Q: Which surface of the target does the binder cover? The target is a DUF4440 domain-containing protein from unclassified Roseateles, possibly just one domain of it, and the binder is a 64-residue minibinder.

Target: MAAVPHDAACVQSSDDVKQVANIRRQLWTALNQGNLDATMALLDQRAVLVGPDVNGAEPLANAVGTPGQIHDFLATKVMAAGYQFNLVGGHGLVALDCNVAVAAEKTKVSRDGNASEMIISTTLKKTDGHWQLWLLNLGKLP

Starting binder: MTLEELMKEVKALLNDPNPSKKDEKKIIRIGKKFFKKEMFINFEDDDDVMKVLEQMLLSIKLNQ

A: Mostly a face of strands, where the target's hydrophobic V94, L96, V102, I119, W134 and L135 lie around polar S121 and T123. The binder covers it with its third helix, the end of its second and the loop between them. All structures and binding effects here are computational predictions, not measurements.

Q: Is the I41H/Q55N variant predicted to strengthen or weaken binding?

A: It is predicted to weaken it. In the binder's third helix, Q55 hydrogen-bonds to the target's S121, T122 and T123, while the shorter asparagine reaches only S121. In the binder's loop, H41 gives up isoleucine's contact with the target's A104 and K106. Either loss could matter.

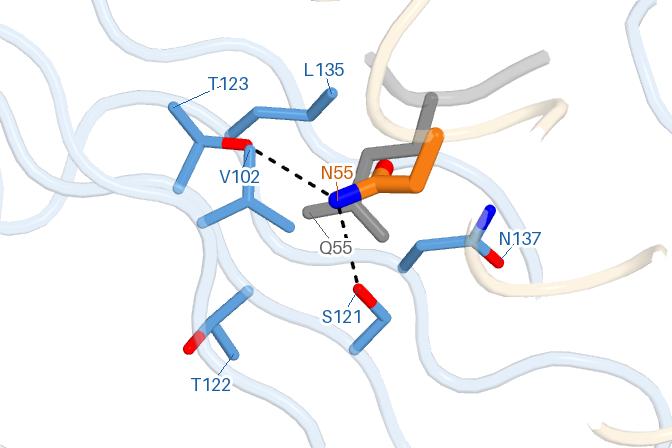
Q55N near the target's S121, T122 and T123, with the old side chain gray, the new one orange and target residues blue. Only one of the repeated predictions is pictured each time, with dashes for its possible hydrogen bonds; the text counts only contacts that most of the models share.

Q: Would Q55Y/M56E lose grip on the target?

A: Yes, its predicted grip loosens greatly, and no reliable binding arrangement emerges. The binder's M56 normally rests against the target's L96 and V102, a greasy spot that probably disfavors a charge. Tyrosine may also be too bulky for glutamine's niche.

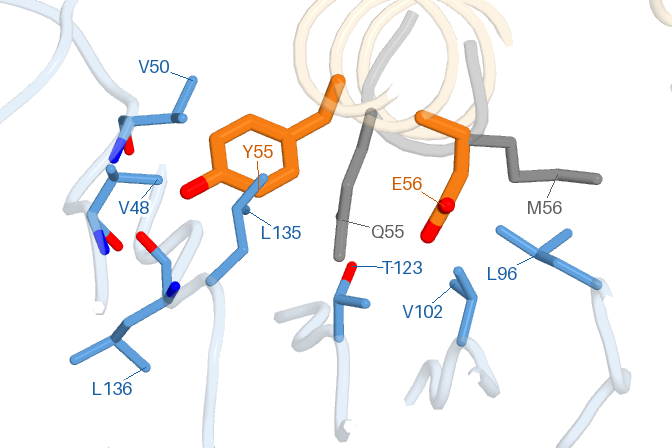
Q55Y/M56E laid onto the parent's pose, near the target's L96, V102 and T123.

Q: How's binding affected by E38L/F40L?

A: Negatively, in the prediction. The binder's E38, in the second helix, only grazes the target, while F40 in the loop lies against the target's M1 and A3. Neither leucine finds a lasting partner, and the binder's F34 leaves the target's V94. The added hydrophobic side chain at 38 apparently has nothing to cover.

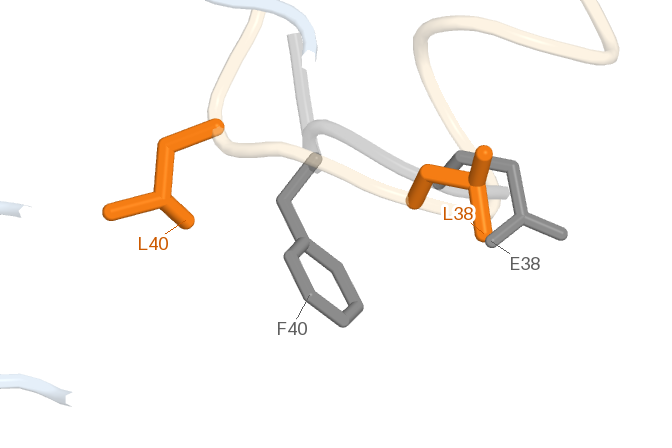
E38L/F40L with the old binder laid onto the new pose and no target residue close enough to draw.

Q: Tell me if L62K/N63V compromises binding.

A: Yes, predicted binding is badly compromised. At the end of the binder's third helix, K62 keeps contact with the target's W134, adds V48 and L135, and hydrogen-bonds to the R46 backbone. But valine cannot make the hydrogen bonds that the binder's N63 forms with the target's D97 and K125. That loss, or a charge among hydrophobic residues, may outweigh the gains.

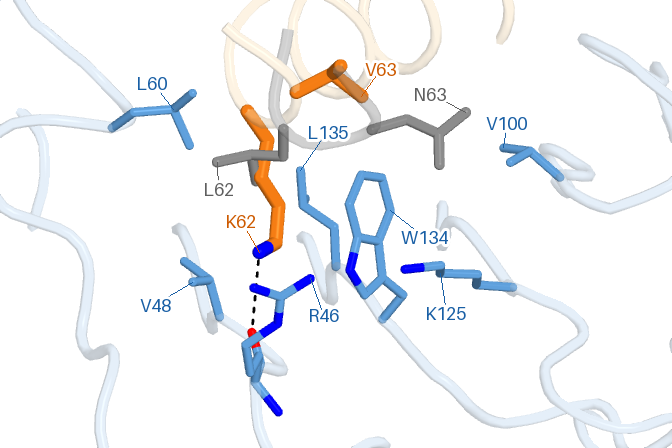
L62K/N63V near the target's R46, V48, K125, W134 and L135.

Q: Should L3F/N18K/M39Y strengthen or weaken binding?

A: It is predicted to weaken it sharply, leaving the binder's placement uncertain. In the parent sequence, first-helix L3 touches the target's L96, loop residue N18 has no regular partner, and second-helix M39 lies across the target's G92 to V94, A103 and A104. Without a dependable structure, the cause stays open.

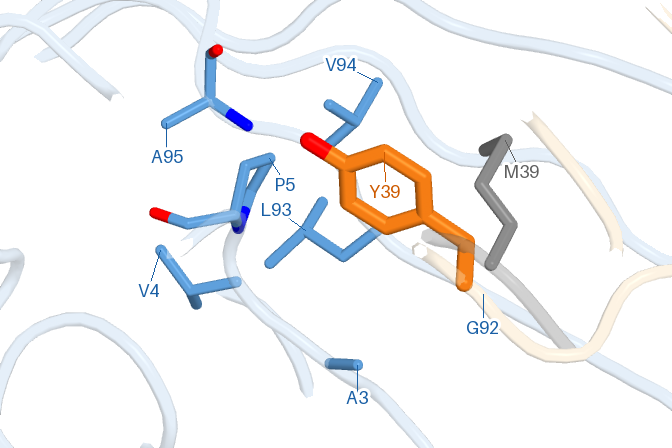
M39Y laid onto the parent's pose, near the target's G92, L93 and V94.

Q: If D48I/S59L were made, would its grip loosen?

A: Yes, it is expected to. In the third helix, the binder's D48 touches only the target's I119, whereas isoleucine also reaches G90, H91, A104 and E105. However, the binder shifts, and leucine at 59 cannot keep serine's hydrogen bond to the target's T123. That may cost more than the wider contact earns.

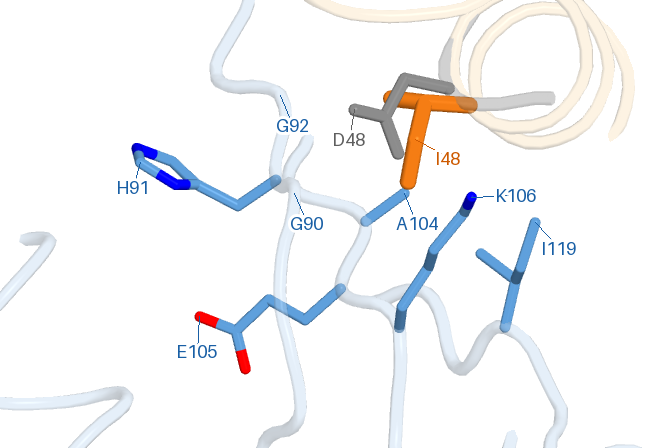
D48I near the target's H91, A104 and I119, with the old binder laid onto the new pose.

Q: What does M39V/L58V do to binding?

A: It lowers predicted binding steeply. Of the broad target patch under the binder's M39, valine retains only V94. The binder's V58, in the third helix, still meets the target's L135 and adds L60, so the shrunken contact at 39 looks the likelier cause, though it isn't isolated.

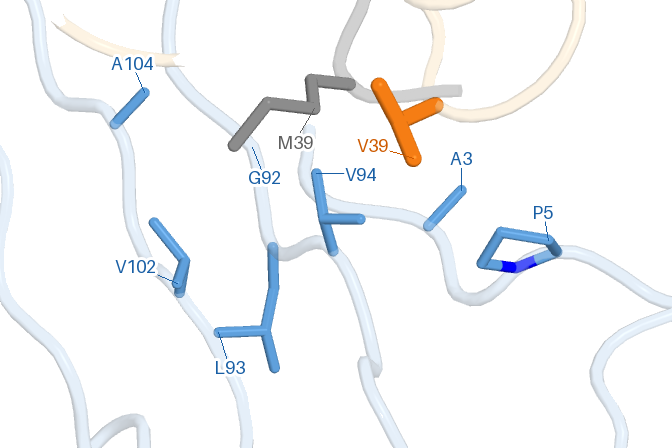
M39V near the target's G92, L93, V94 and A104.

Q: Tell me whether F34A/D48N/N63H compromises binding.

A: Yes, severely in the prediction, with no trustworthy fit. Alanine removes the second-helix ring that touches the target's V94, N48 changes the residue beside the target's I119, and histidine may not reproduce asparagine's bonds to the target's D97 and K125. Their shares can't be separated.

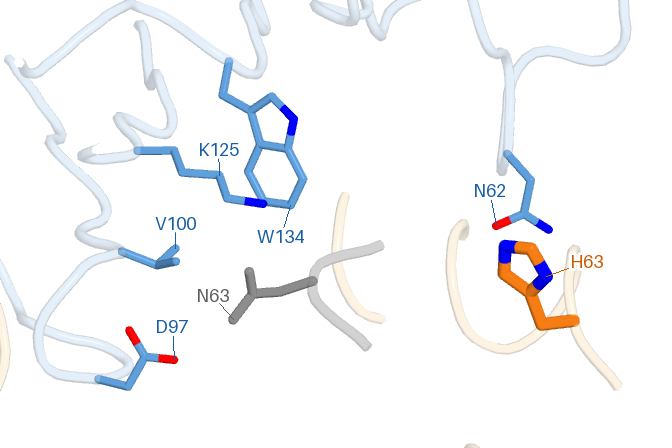
N63H laid onto the parent's pose, near the target's D97, K125 and W134.

Q: Is D48E/Q55Y predicted to bind more strongly or more weakly?

A: Far more weakly, and it finds no convincing placement. E48 lengthens the acid beside the target's I119. Both variants with tyrosine at binder position 55 fail to settle, which suggests the ring cannot replace glutamine's bonding to the target's S121 and T123.

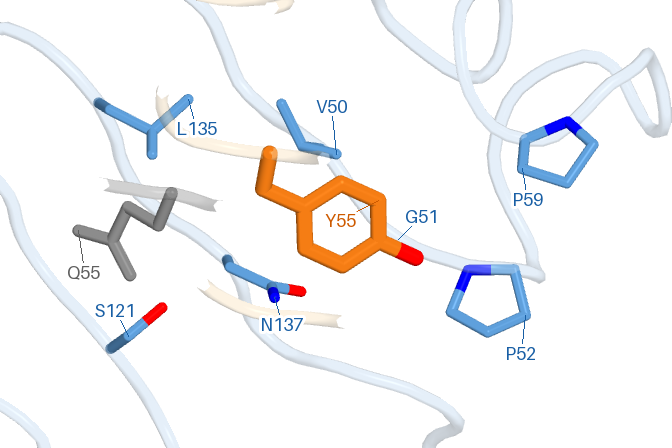
Q55Y near the target's S121, L135 and N137.

Q: Would F40I/I41Q/N42D lose its hold?

A: Yes, the modelled hold loosens. The binder's loop originally meets the target's M1 and A3 through F40, covers G90, H91, A104 and K106 through I41, and makes a backbone hydrogen bond to K106 through N42. Now I40 and Q41 merely brush the surface and D42 has no stable contact, so the loop seems poorly seated.

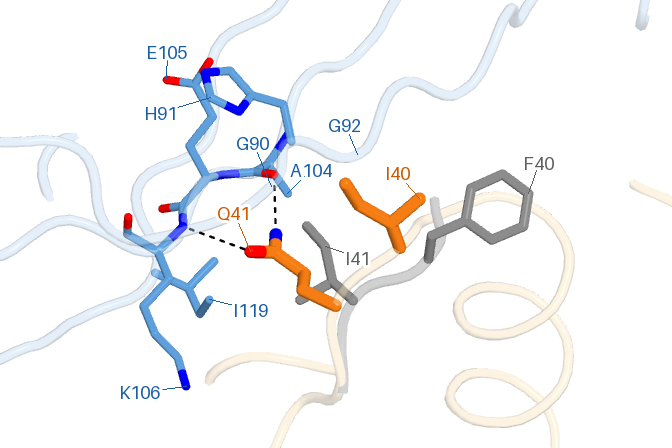
I41Q/F40I near the target's G90, H91, A104 and K106.

Q: How does binding respond to E38Y/K51I/S59N?

A: Very negatively in the prediction, with no clear docked position. Tyrosine adds bulk at the interface's edge. In the binder's third helix, isoleucine cannot make lysine's hydrogen bond to the target's I119 backbone, and asparagine may fit less well than serine against the target's T123. These remain guesses.

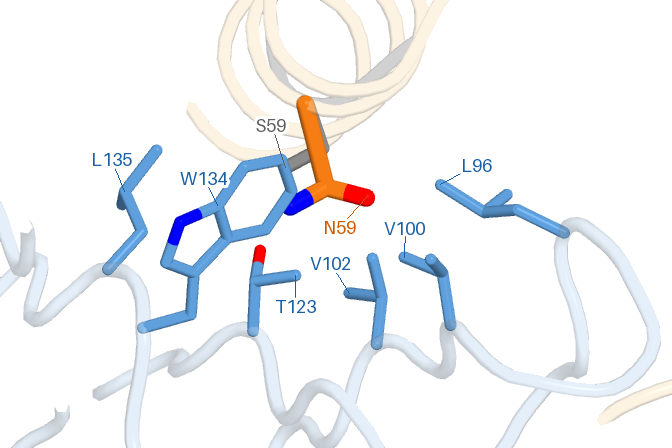
S59N laid onto the parent's pose, near the target's T123, W134 and L135.

Q: Tell me if M39Y/D48I/E54K compromises binding.

A: It doesn't; it is predicted to strengthen it, and this becomes the parent sequence. The binder shifts. Y39 trades most of methionine's patch for the target's A3 to P5 and A95, keeps V94, and hydrogen-bonds to the A95 backbone. I48 covers the target's H91, A104, K106 and I119, while the binder's F35 and F43 move onto V94. Third-helix position 54 makes no lasting contact either way. M39Y and D48I each appear earlier in weaker variants, so their value probably depends on the accompanying mutations.

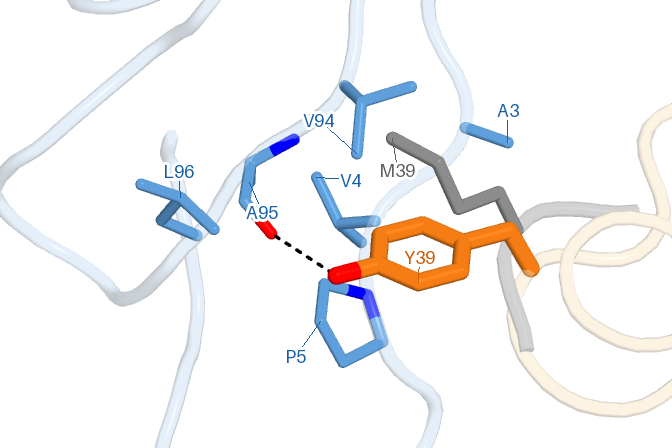
M39Y near the target's P5, V94 and A95, with the old binder laid onto the new pose.

Q: On that parent, does K51Q/S59Y strengthen or weaken binding?

A: It is predicted to weaken it. The binder's Q51 keeps lysine's contacts and adds a hydrogen bond to the target's S121. Y59 reaches the target's L96, V100 and W134 but loses serine's bond to T123. Perhaps its bulk displaces the binder, which shifts and loses the bond from Y39 to the target's A95.

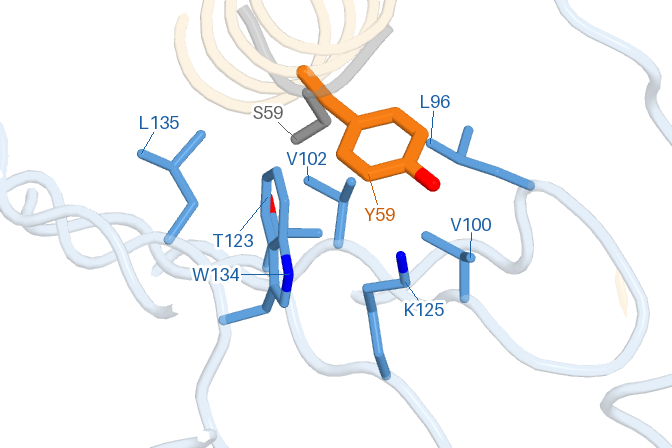
S59Y near the target's L96, V100, T123 and W134.

Q: Would S59E/L62I/N63Q lose grip?

A: Yes, its predicted grip loosens a great deal. The binder's E59 gains a salt bridge to the target's K125 but gives up the T123 hydrogen bond. I62 loses leucine's contact with the target's V48 and W134, and Q63 only skims W134. The new charge pair apparently cannot offset a less snug helix end.

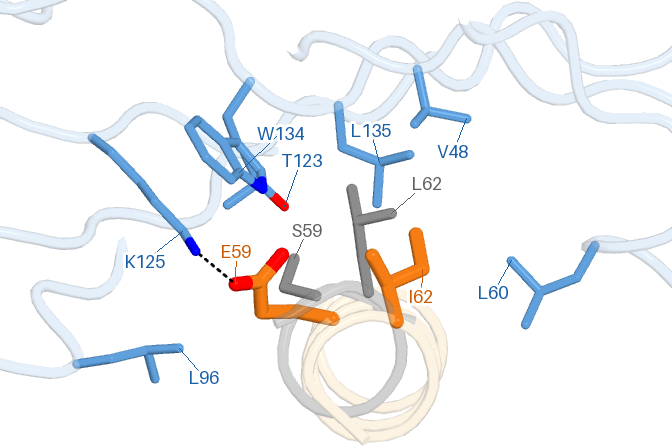
S59E/L62I near the target's V48, T123, K125 and W134.

Q: How's binding affected by E38N/N63F?

A: Positively, as predicted, and both mutations join the parent sequence. The binder's N63 touches only the target's W134 in the shifted arrangement, whereas phenylalanine lies against V100, T123, K125 and W134. The ring plausibly fills a largely nonpolar corner. The binder's position 38 goes from a glancing contact to a backbone hydrogen bond with the target's H6, so either mutation may contribute.

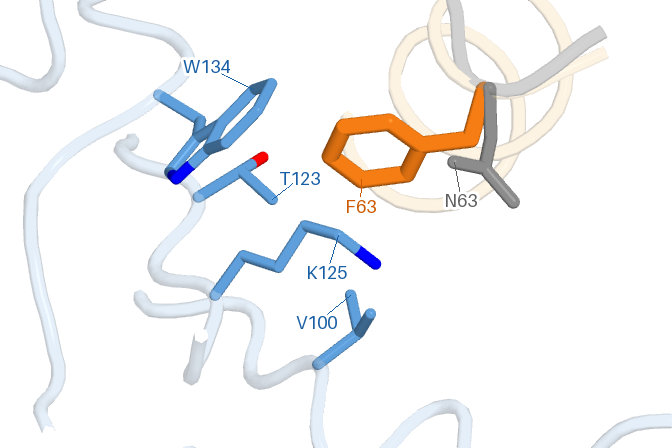
N63F near the target's V100, T123, K125 and W134.

Q: Tell me if L3D/L14N/Y39F harms binding.

A: Yes, the predicted harm is large. Lacking tyrosine's hydroxyl, the binder's F39 stays on the target's V94 but loses the A95 hydrogen bond. In the first helix, N14 drops leucine's contact with the target's A57, and D3 meets the target's V4. Replacing these leucines with polar residues might also unsettle the binder's fold.

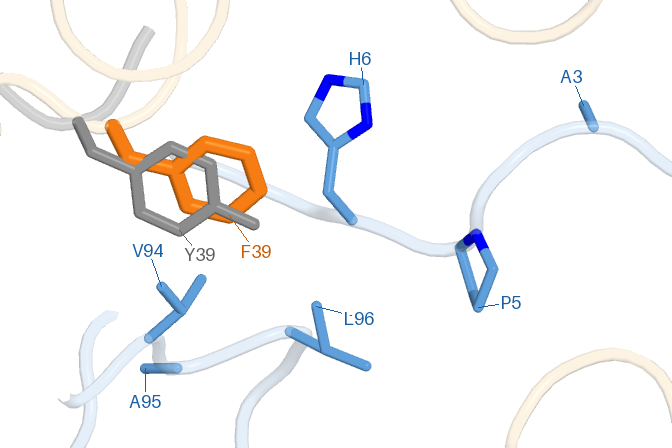
Y39F near the target's H6, V94 and A95.

Q: Is L3F/Q55E expected to strengthen or weaken binding?

A: To weaken it greatly. The binder's F3 loses leucine's faint contact with the target's L96. E55 keeps glutamine's packing and its hydrogen bonds to the target's S121 and T123, and bonds to nearby backbone, but loses N137. Burying a charge beside the target's V102 and L135 may be costly.

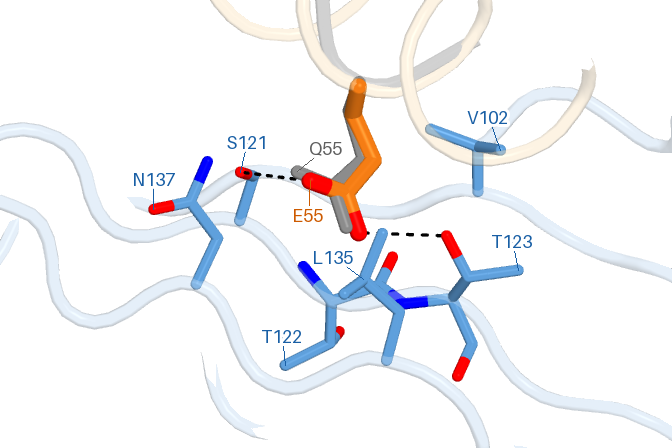
Q55E near the target's V102, S121, T123, L135 and N137.

Q: If N15K/K51Q/Q55E were made, would it lose grip?

A: Yes, the computed grip is much looser. The binder's first-helix K15 loses asparagine's slight touch on the target's A57, while Q51 adds a bond to the target's S121. The binder's E55 is again well bonded but misses the target's N137, and its charge is again a suspect.

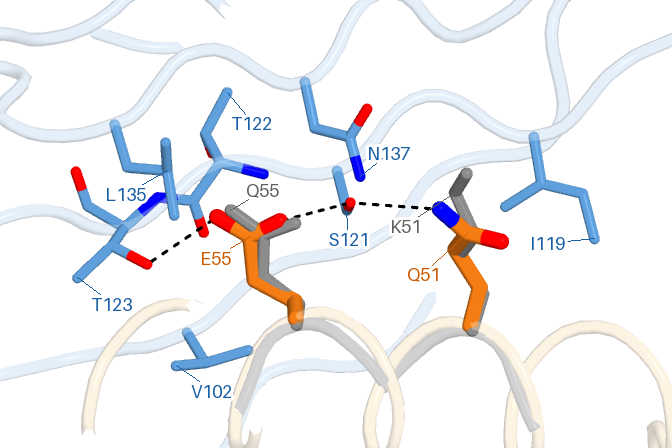
Q55E/K51Q near the target's I119, S121, T123 and N137.

Q: How does V52L/Q55E affect binding?

A: Very negatively, by prediction. In the third helix, L52 trades valine's contact with the target's V94 for V102, A103 and A104. E55 keeps even the bond to the target's N137, so lost hydrogen bonds don't explain the result. Every Q55E variant falls steeply, suggesting that the site dislikes a buried acid, though the mutation never appears alone.

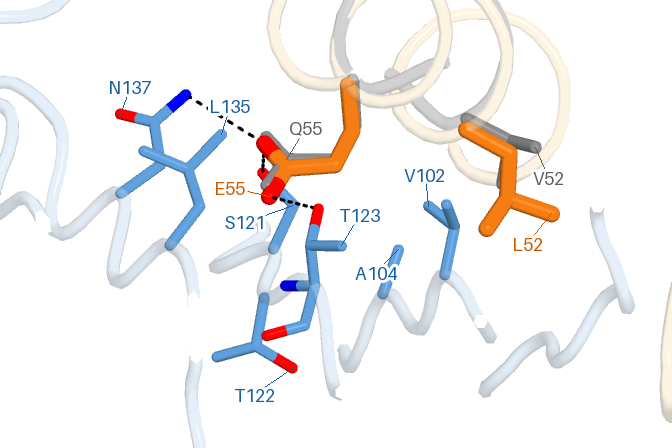
Q55E/V52L near the target's V102, A104, S121 and N137.

Q: Which design comes out best overall?

A: The one carrying E38N/M39Y/D48I/E54K/N63F. It is predicted to bind far better than the start, with a confidently modelled interface.

Final binder: MTLEELMKEVKALLNDPNPSKKDEKKIIRIGKKFFKKNYFINFEDDDIVMKVLKQMLLSIKLFQ

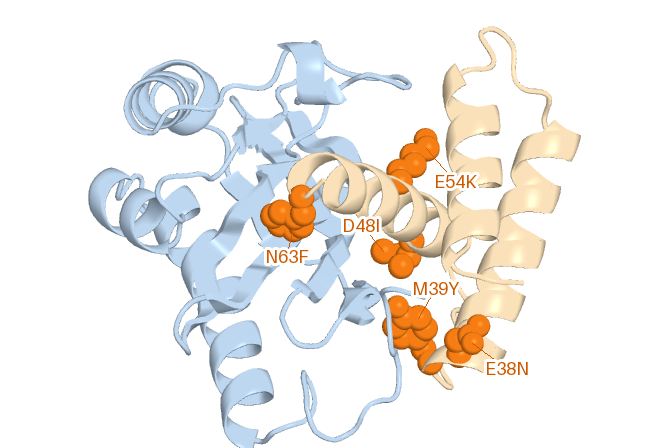
The final complex, with the target pale blue, the binder pale orange and side chains that differ from the start as orange spheres.

Q: What does this target want from a binder?

A: The predictions favor a polar center with hydrophobic surroundings. In the center, they favor neutral glutamine at binder position 55, bonding to the target's S121, T123 and N137, and small serine at 59, bonding to T123.

Around these, they favor the binder's I48 over the target's A104 and I119, M56 against L96 and V102, L62 against V48, and F63 beside V100 and W134. The target's V94 is covered by the binder's F35, Y39, F43 and V52, with the tyrosine also bonding to the target's A95 backbone.

They disfavor a shorter, aromatic or acidic residue at binder position 55, larger residues at 59, valine or phenylalanine at 39, and charges at 56 or 62. Every variant combines mutations, so these preferences are inferences, and extra contacts alone do not ensure better predicted binding.